# A nanobody against a helical face of a cyanobacterial histidine kinase

The surface covered by this nanobody was a helical stretch of a HAMP domain-containing histidine kinase from Cyanophyceae. Aromatic and polar side chains surrounded a pair of glycines, with acidic residues toward one end.

Target sequence, possibly a single domain of the protein: MVQSEKMSSIEQMVAGVAQEINNPVSFIHGNLGYATEYTQDLLKLIELYQQHLPNPPEDITEMLEDLDLDFLREDLDKLLKSMRMGTERITEIVKSLRTFSRLDEAQLKEVNIHESIDSTVLRNLR

Starting nanobody: QVQLVESGGGLVQAGGSLRLACIASGRNTRFSIMAWFRQAPGKEREFVAAIERLEGTTYYGESVKGRFTISRDNAKNTVYLQMNRLKPEDTAVYFCAAKYPPFDSGLRPSDFDFWGQGTQVTVSS

This is the structural model for those sequences.
């Protein structure tokens, strides 16, 4: 009786904390998509300038040599993708914590039986 | 210099359907989210539905969930609201709204930067 009330209170606290984490993480995930779009626009504009200025002034030439623009373009894409994957991993960790905190011994046995059956059906439908 | 223009409103009998359209035009129409709000006489503006641009995630107010569907045609910069099984309680002026990135706030009217003029929807019983 007391142990059951403690588990219910912990479940409610975990659910509240999970929601508070998931909201800002979801915003970061979505905004990284928009940052990627803006970066692609800037890189495309730079490409157009290069096409119209094949022999740029010395200061531009020196900066292009120092930057290694092809590497920067590729590495920036990897950086943004790594950040998005990081937010997805955080969401998965929070989801696992919620699932673990909701289960008690009786509910775990019942969920495992139903989940095993449903998972087999879902895999075969793929 | 962004403009949002709603269309598709009108008079319809209860149980009927309407499809609203919102066409975005101007210098930069790459919003993070576009939404529909509605306002009945004497009431505050109420959130109806929204769609996020890049992943297409949709959001619905509880009073319209299951009856209304928001969708987007990116080629035409147009967002649609398909309204099915209309009720007299759906009678309102429907407004299109839009917001640029970032998306880091709720879906309240104060969270949106641009608004259309609105289109009247009247559902008779």
């Amino acid at each position: 009786m007391v142990q059951s009330e403690k588990m219910s209170s912990i479940e409610q606290m975990v659910a509240g904390v999970a929601q508070e984490i998931n909201n800002p993480v979801s915003f970061i995930h979505g905004n990284l998509g928009y940052a990627t779009e803006y970066t692609q626009d800037l890189l495309k504009l730079i490409e157009l300038y290069q096409q119209h200025l094949p022999n740029p002034p010395e200061d531009i030439t020196e900066m292009l040599e120092d930057l290694d623009l092809d590497f920067l373009r590729e590495d920036l894409d990897k950086l943004l993708k790594s950040m998005r994957m990081g937010t997805e991993r955080i969401t998965e960790i929070v989801k696992s914590l919620r699932t673990f905190s909701r289960l008690d011994e009786a509910q775990l046995k019942e969920v495992n039986i139903h989940e095993s059956i449903d998972s087999t059906v879902l895999r075969n439908l793929r | 210099q962004v403009q949002l223009v709603e269309s598709g409103g009108g008079l319809v009998q209860a149980g009927g359907s309407l499809r609203l359209a919102c066409i975005a035009s101007g210098r930069n129409t790459r919003f993070s989210i576009m939404a529909w709000f509605r306002q009945a006489p004497g009431k505050e503006r109420e959130f109806v539905a929204a769609i996020e641009r890049l992943e297409g995630t949709t959001y619905y107010g509880e009073s319209v969930k299951g009856r209304f569907t928001i969708s987007r045609d990116n080629a035409k910069n147009t967002v649609y609201l398909q309204m099915n099984r209309l009720k007299p309680e759906d009678t309102a002026v429907y407004f299109c709204a839009a917001k640029y990135p970032p998306f880091d706030s709720g879906l309240r009217p104060s969270d949106f930067d641009f608004w259309g003029q609105g289109t009247q929807v009247t559902v008779s019983s």

Every structure and binding effect described here was predicted by computation, not measured. Residues are numbered sequentially along each chain, not by an antibody scheme.

At the start, binder residues S32, E52, L54 and P101 gathered around target Y34, and the backbone of binder F103 hydrogen-bonded to target N31. Binder R30, R53 and E55 formed salt bridges with target D41, E37 and R84, respectively. Each step mutated the current lead, initially this design, and was judged against it.

Step 1. L54P in CDR2 with D104N in CDR3 was strongly disfavored by the calculation. Binder L54 had rested against target G33, Y34 and E37, while binder D104 only grazed target F27. The variant could not be placed reliably. Proline may have distorted CDR2, but neither mutation was tested alone.

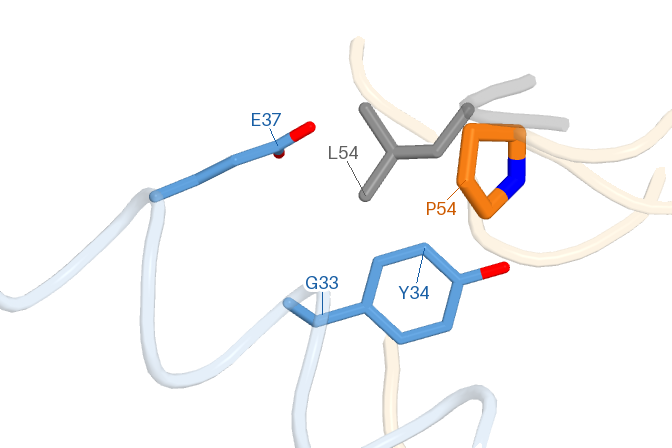
L54P beside target G33, Y34 and E37, with the old side chain gray, the new one orange and target residues blue. Throughout, dashed lines are the polar contacts of just the one model drawn; some don't hold up in repeat predictions, and the text doesn't count them.

Step 2. The calculation favored S32A in CDR1 with L54I in CDR2, and this variant became the current lead. Binder A32 kept serine's packing and backbone hydrogen bond with target Y34. Binder I54 lost target E37 but gained a backbone hydrogen bond to Y34. The pose shifted: binder E52 and R53 added contacts with Y34, and binder E55 left target R84 for H29. Closer engagement of the tyrosine may have helped, though neither mutation could be credited separately.

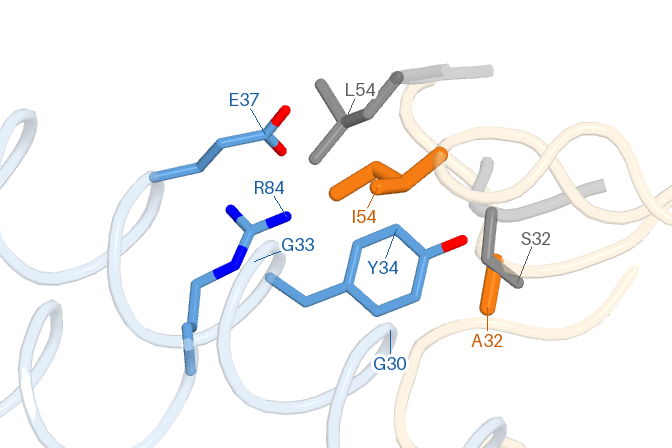
L54I and S32A with target G30, G33, Y34, E37 and R84.

Step 3. Pairing Y59N in CDR2 with P101R in CDR3 was heavily disfavored. Binder Y59 had only brushed target F27, whereas binder P101 lay against target Y34. No dependable pose emerged. Exchanging a compact ring for a long, charged chain seemed the likelier cause, but the pairing left that open.

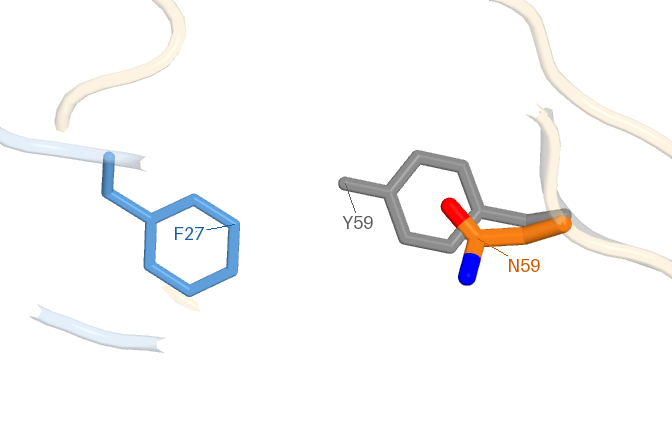
Y59N near target F27, with the variant superimposed on the earlier pose.

Step 4. F103D, alone in CDR3, was strongly disfavored. Binder F103 had packed against target F27 while its backbone hydrogen-bonded to target N31. With aspartate, the model found no convincing arrangement. A small carboxylate is costly to shield from water and probably could not replace the contact between aromatic rings.

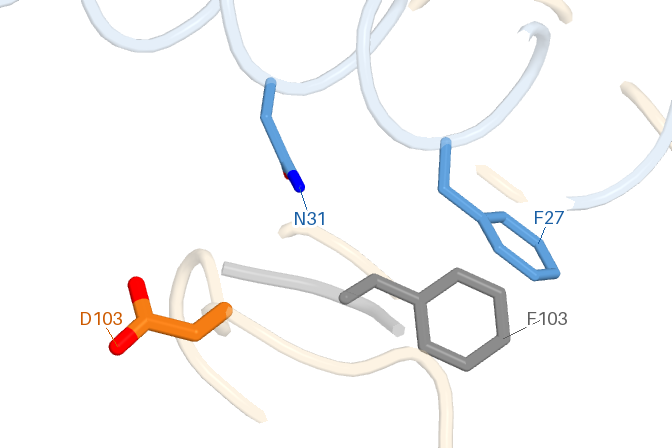
F103D overlaid on the earlier pose, with target F27 and N31.

Step 5. I54M in CDR2 was favored and joined S32A in the current lead. Methionine kept isoleucine's contacts with target G33 and Y34 and also reached G30 and E37, while binder E55 regained its salt bridge to target R84. Glycines leave a shallow hollow on a helix, and a flexible, unbranched side chain plausibly filled it better.

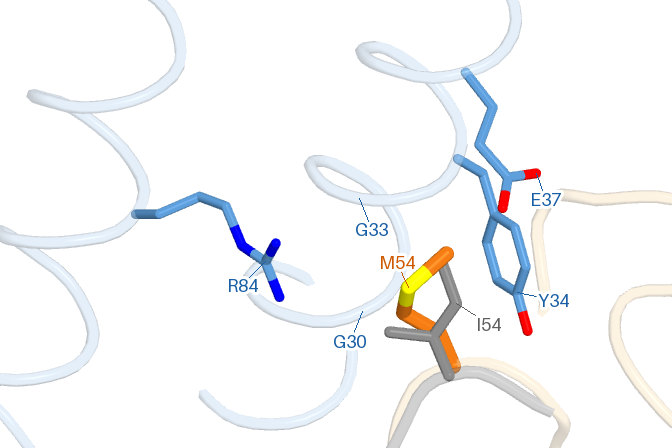
I54M with target G30, G33, Y34, E37 and R84.

Step 6. The calculation strongly disfavored the CDR3 pair P101I and F103E. Binder P101 had sat against target Y34, and binder F103 had engaged target F27 and N31. The variant's placement was too uncertain to assign contacts. Glutamate echoed the aspartate of step 4, although losing proline may also have mattered.

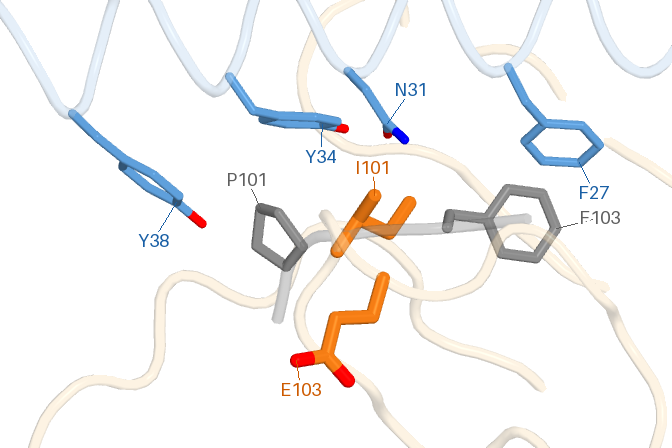
P101I and F103E with target F27, N31, Y34 and Y38.

Step 7. S105G in CDR3 was favored by the calculation and carried forward. Serine had packed against target F27, which glycine scarcely reached. Binder E52 also lost its hydrogen bond and packing with target Y34, and binder R53 its backbone bond to that residue. These losses did not explain the gain; glycine may have allowed a less strained loop.

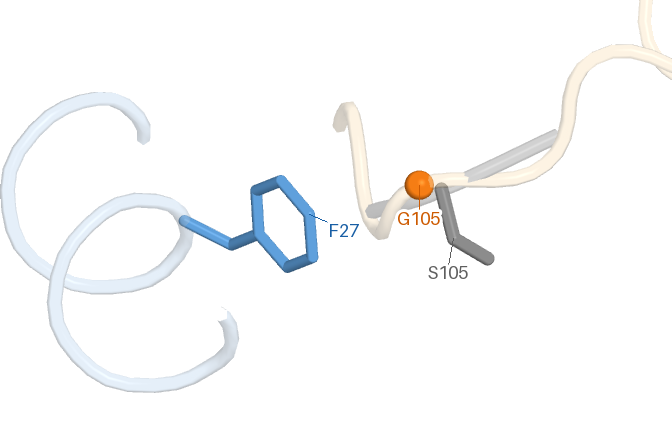
S105G beside target F27.

Step 8. Together, E55Y in CDR2 and F103H in CDR3 were disfavored. Binder Y55 still lay against target H29 and G30 but lacked glutamate's hydrogen bonds to them. Binder H103 preserved phenylalanine's contacts, and binder E52 and R53 recovered hydrogen bonds to target Y34. The cost could have come from glutamate's missing bonds, histidine's greater polarity, or both.

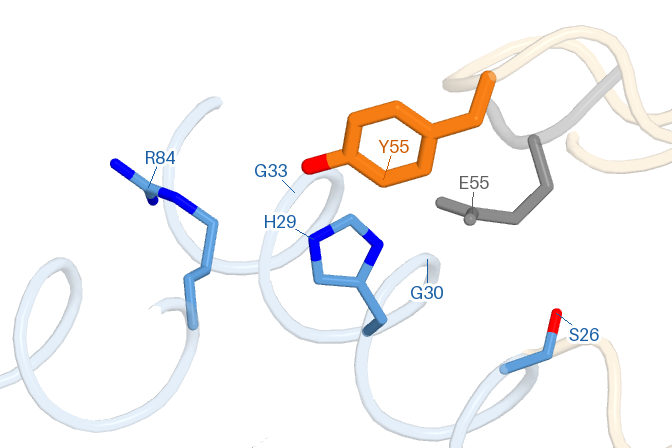
E55Y with target S26, H29, G30, G33 and R84.

Step 9. R53I in CDR2 was disfavored by a wide margin. Arginine had lain along target Y34 and formed a salt bridge with target E37; isoleucine hardly met Y34 and offered no charge. Binder A32 lost its hold on the tyrosine, and binder M54 its backbone bond there, suggesting that arginine helped seat its neighbors.

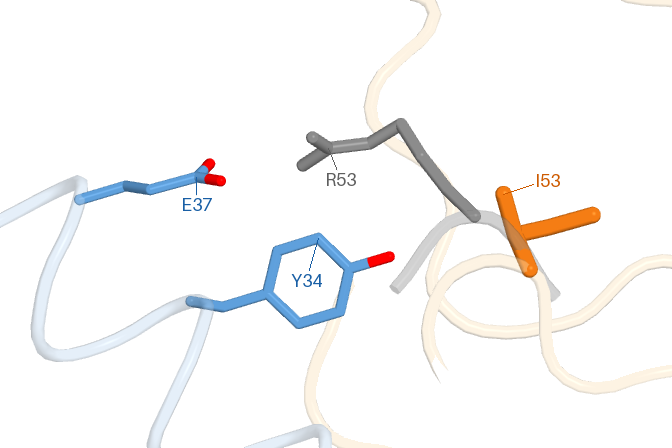
R53I with target Y34 and E37.

Step 10. The calculation heavily disfavored R53E with M54L, both in CDR2. The original residues had together covered target G30, G33, Y34 and E37, but the variant had no trustworthy pose. Repulsion between binder E53 and target E37 was a reasonable suspect, though its effect could not be separated from leucine's.

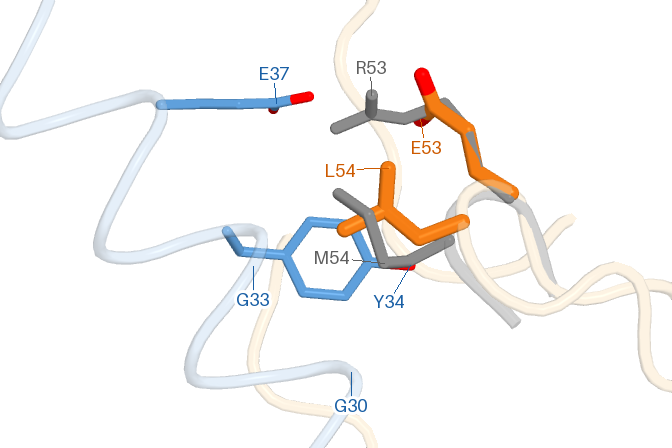
M54L and R53E superimposed on the earlier pose, with target G30, G33, Y34 and E37.

Step 11. In CDR3, P102I was strongly disfavored. Binder P102 had made only glancing contact with target N31, yet the isoleucine variant could not be positioned with confidence. So slight a contact did not account for this. Proline restricts the backbone and may have held binder P101 and F103 in place.

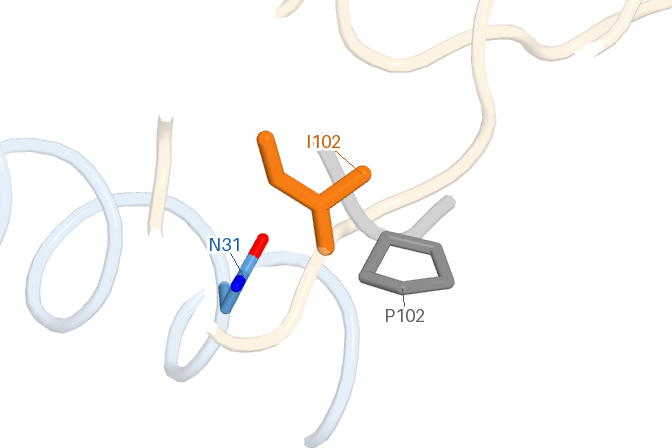
P102I beside target N31.

Step 12. P102N, a polar substitution at the same position, was also strongly disfavored. Where proline had skimmed target N31, asparagine made no lasting contact. Binder M54 lost target G30 and binder E55 lost target H29, although binder R30 and E52 gained contacts with target E37 and Y34, respectively. Similar outcomes for such different replacements pointed to a role for proline in loop shape.

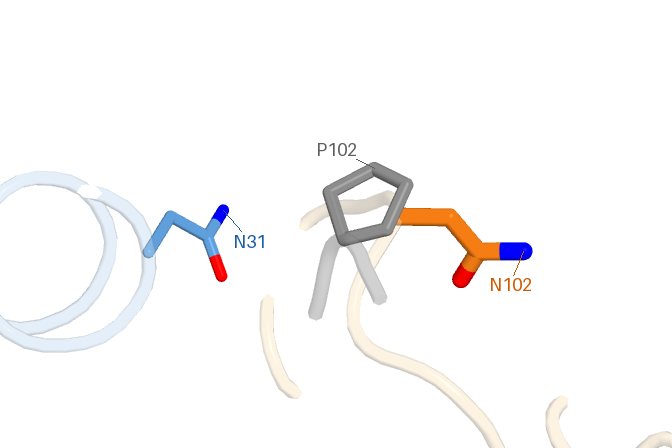
P102N beside target N31.

Step 13. The calculation disfavored A32F in CDR1 by a large margin. Phenylalanine touched target G30 and N31 as well as Y34, but lost alanine's backbone hydrogen bond. Binder R30, F31 and R53 gained polar contacts, while binder M54 lost target G30, E37 and its backbone bond to Y34. The ring apparently crowded methionine, and the new contacts did not compensate.

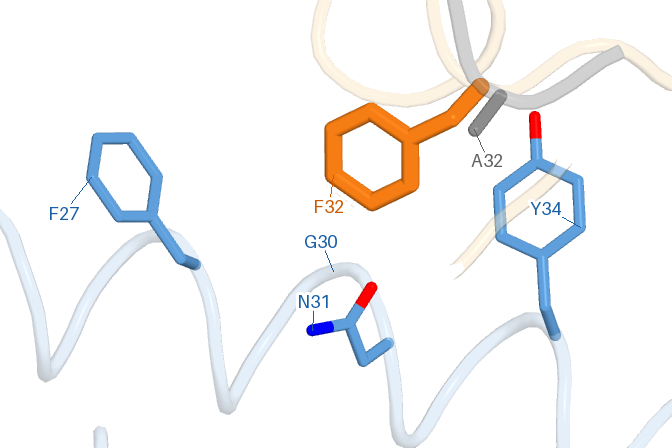
A32F with target F27, G30, N31 and Y34.

Step 14. P101Y in CDR3 was heavily disfavored. In the current lead, binder P101 nestled against target Y34 and Y38; with tyrosine, no reliable pose was found. Unlike steps 3 and 6, this mutation isolated the position, suggesting that proline's compact shape or rigidity mattered in itself.

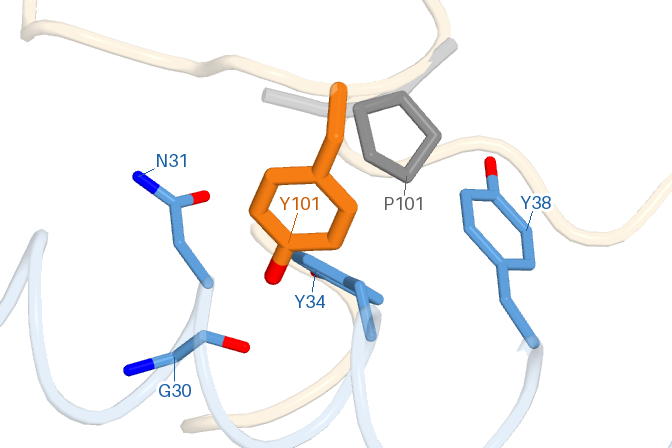
P101Y overlaid on the earlier pose, with target G30, N31, Y34 and Y38.

Step 15. R53N in CDR2 was disfavored by the calculation. Asparagine lost arginine's salt bridge to target E37 and only grazed target Y34, and binder M54 slipped away from E37. The penalty was milder than with isoleucine, but polarity alone seemed unable to replace arginine's reach and charge.

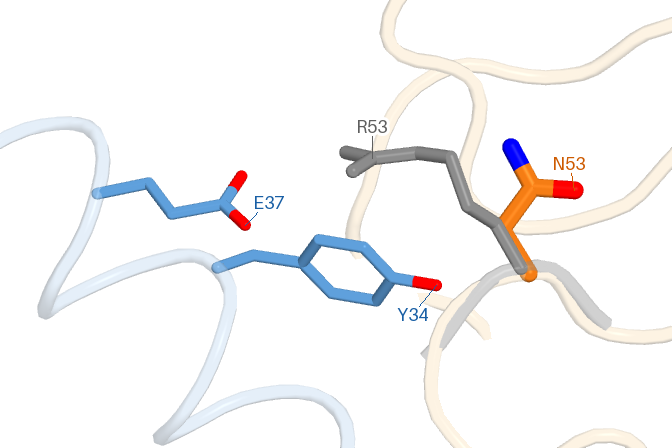
R53N with target Y34 and E37.

The best design overall came from step 7 and carried S32A, L54M (by way of isoleucine) and S105G. The calculation strongly favored it over the start, with moderate confidence in its modelled interface.

Final nanobody: QVQLVESGGGLVQAGGSLRLACIASGRNTRFAIMAWFRQAPGKEREFVAAIERMEGTTYYGESVKGRFTISRDNAKNTVYLQMNRLKPEDTAVYFCAAKYPPFDGGLRPSDFDFWGQGTQVTVSS

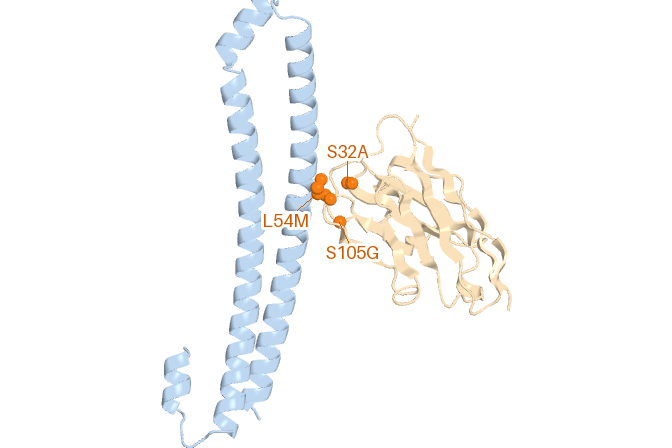
The final complex, with the target pale blue, the binder pale orange and side chains that differ from the start as orange spheres.

Against this target, the predictions favored a binder that surrounded target Y34 and covered the neighboring glycines, G30 and G33. On the binder, that meant a small residue at 32, a long positive side chain at 53 to reach target E37, and flexible, hydrophobic methionine at 54. In CDR3, they favored prolines at 101 and 102, a nonpolar aromatic ring at 103 against target F27, and glycine at 105.

Polar contacts completed the final model: binder R30 with target D41, binder D104 with target N31, and binder E55 with target H29 and G30, rather than R84. None of these binder residues was mutated alone, so their importance remained uncertain. The predictions argued against bulk at binder position 32, removing arginine from 53, replacing either of those prolines, or placing an acid at 103.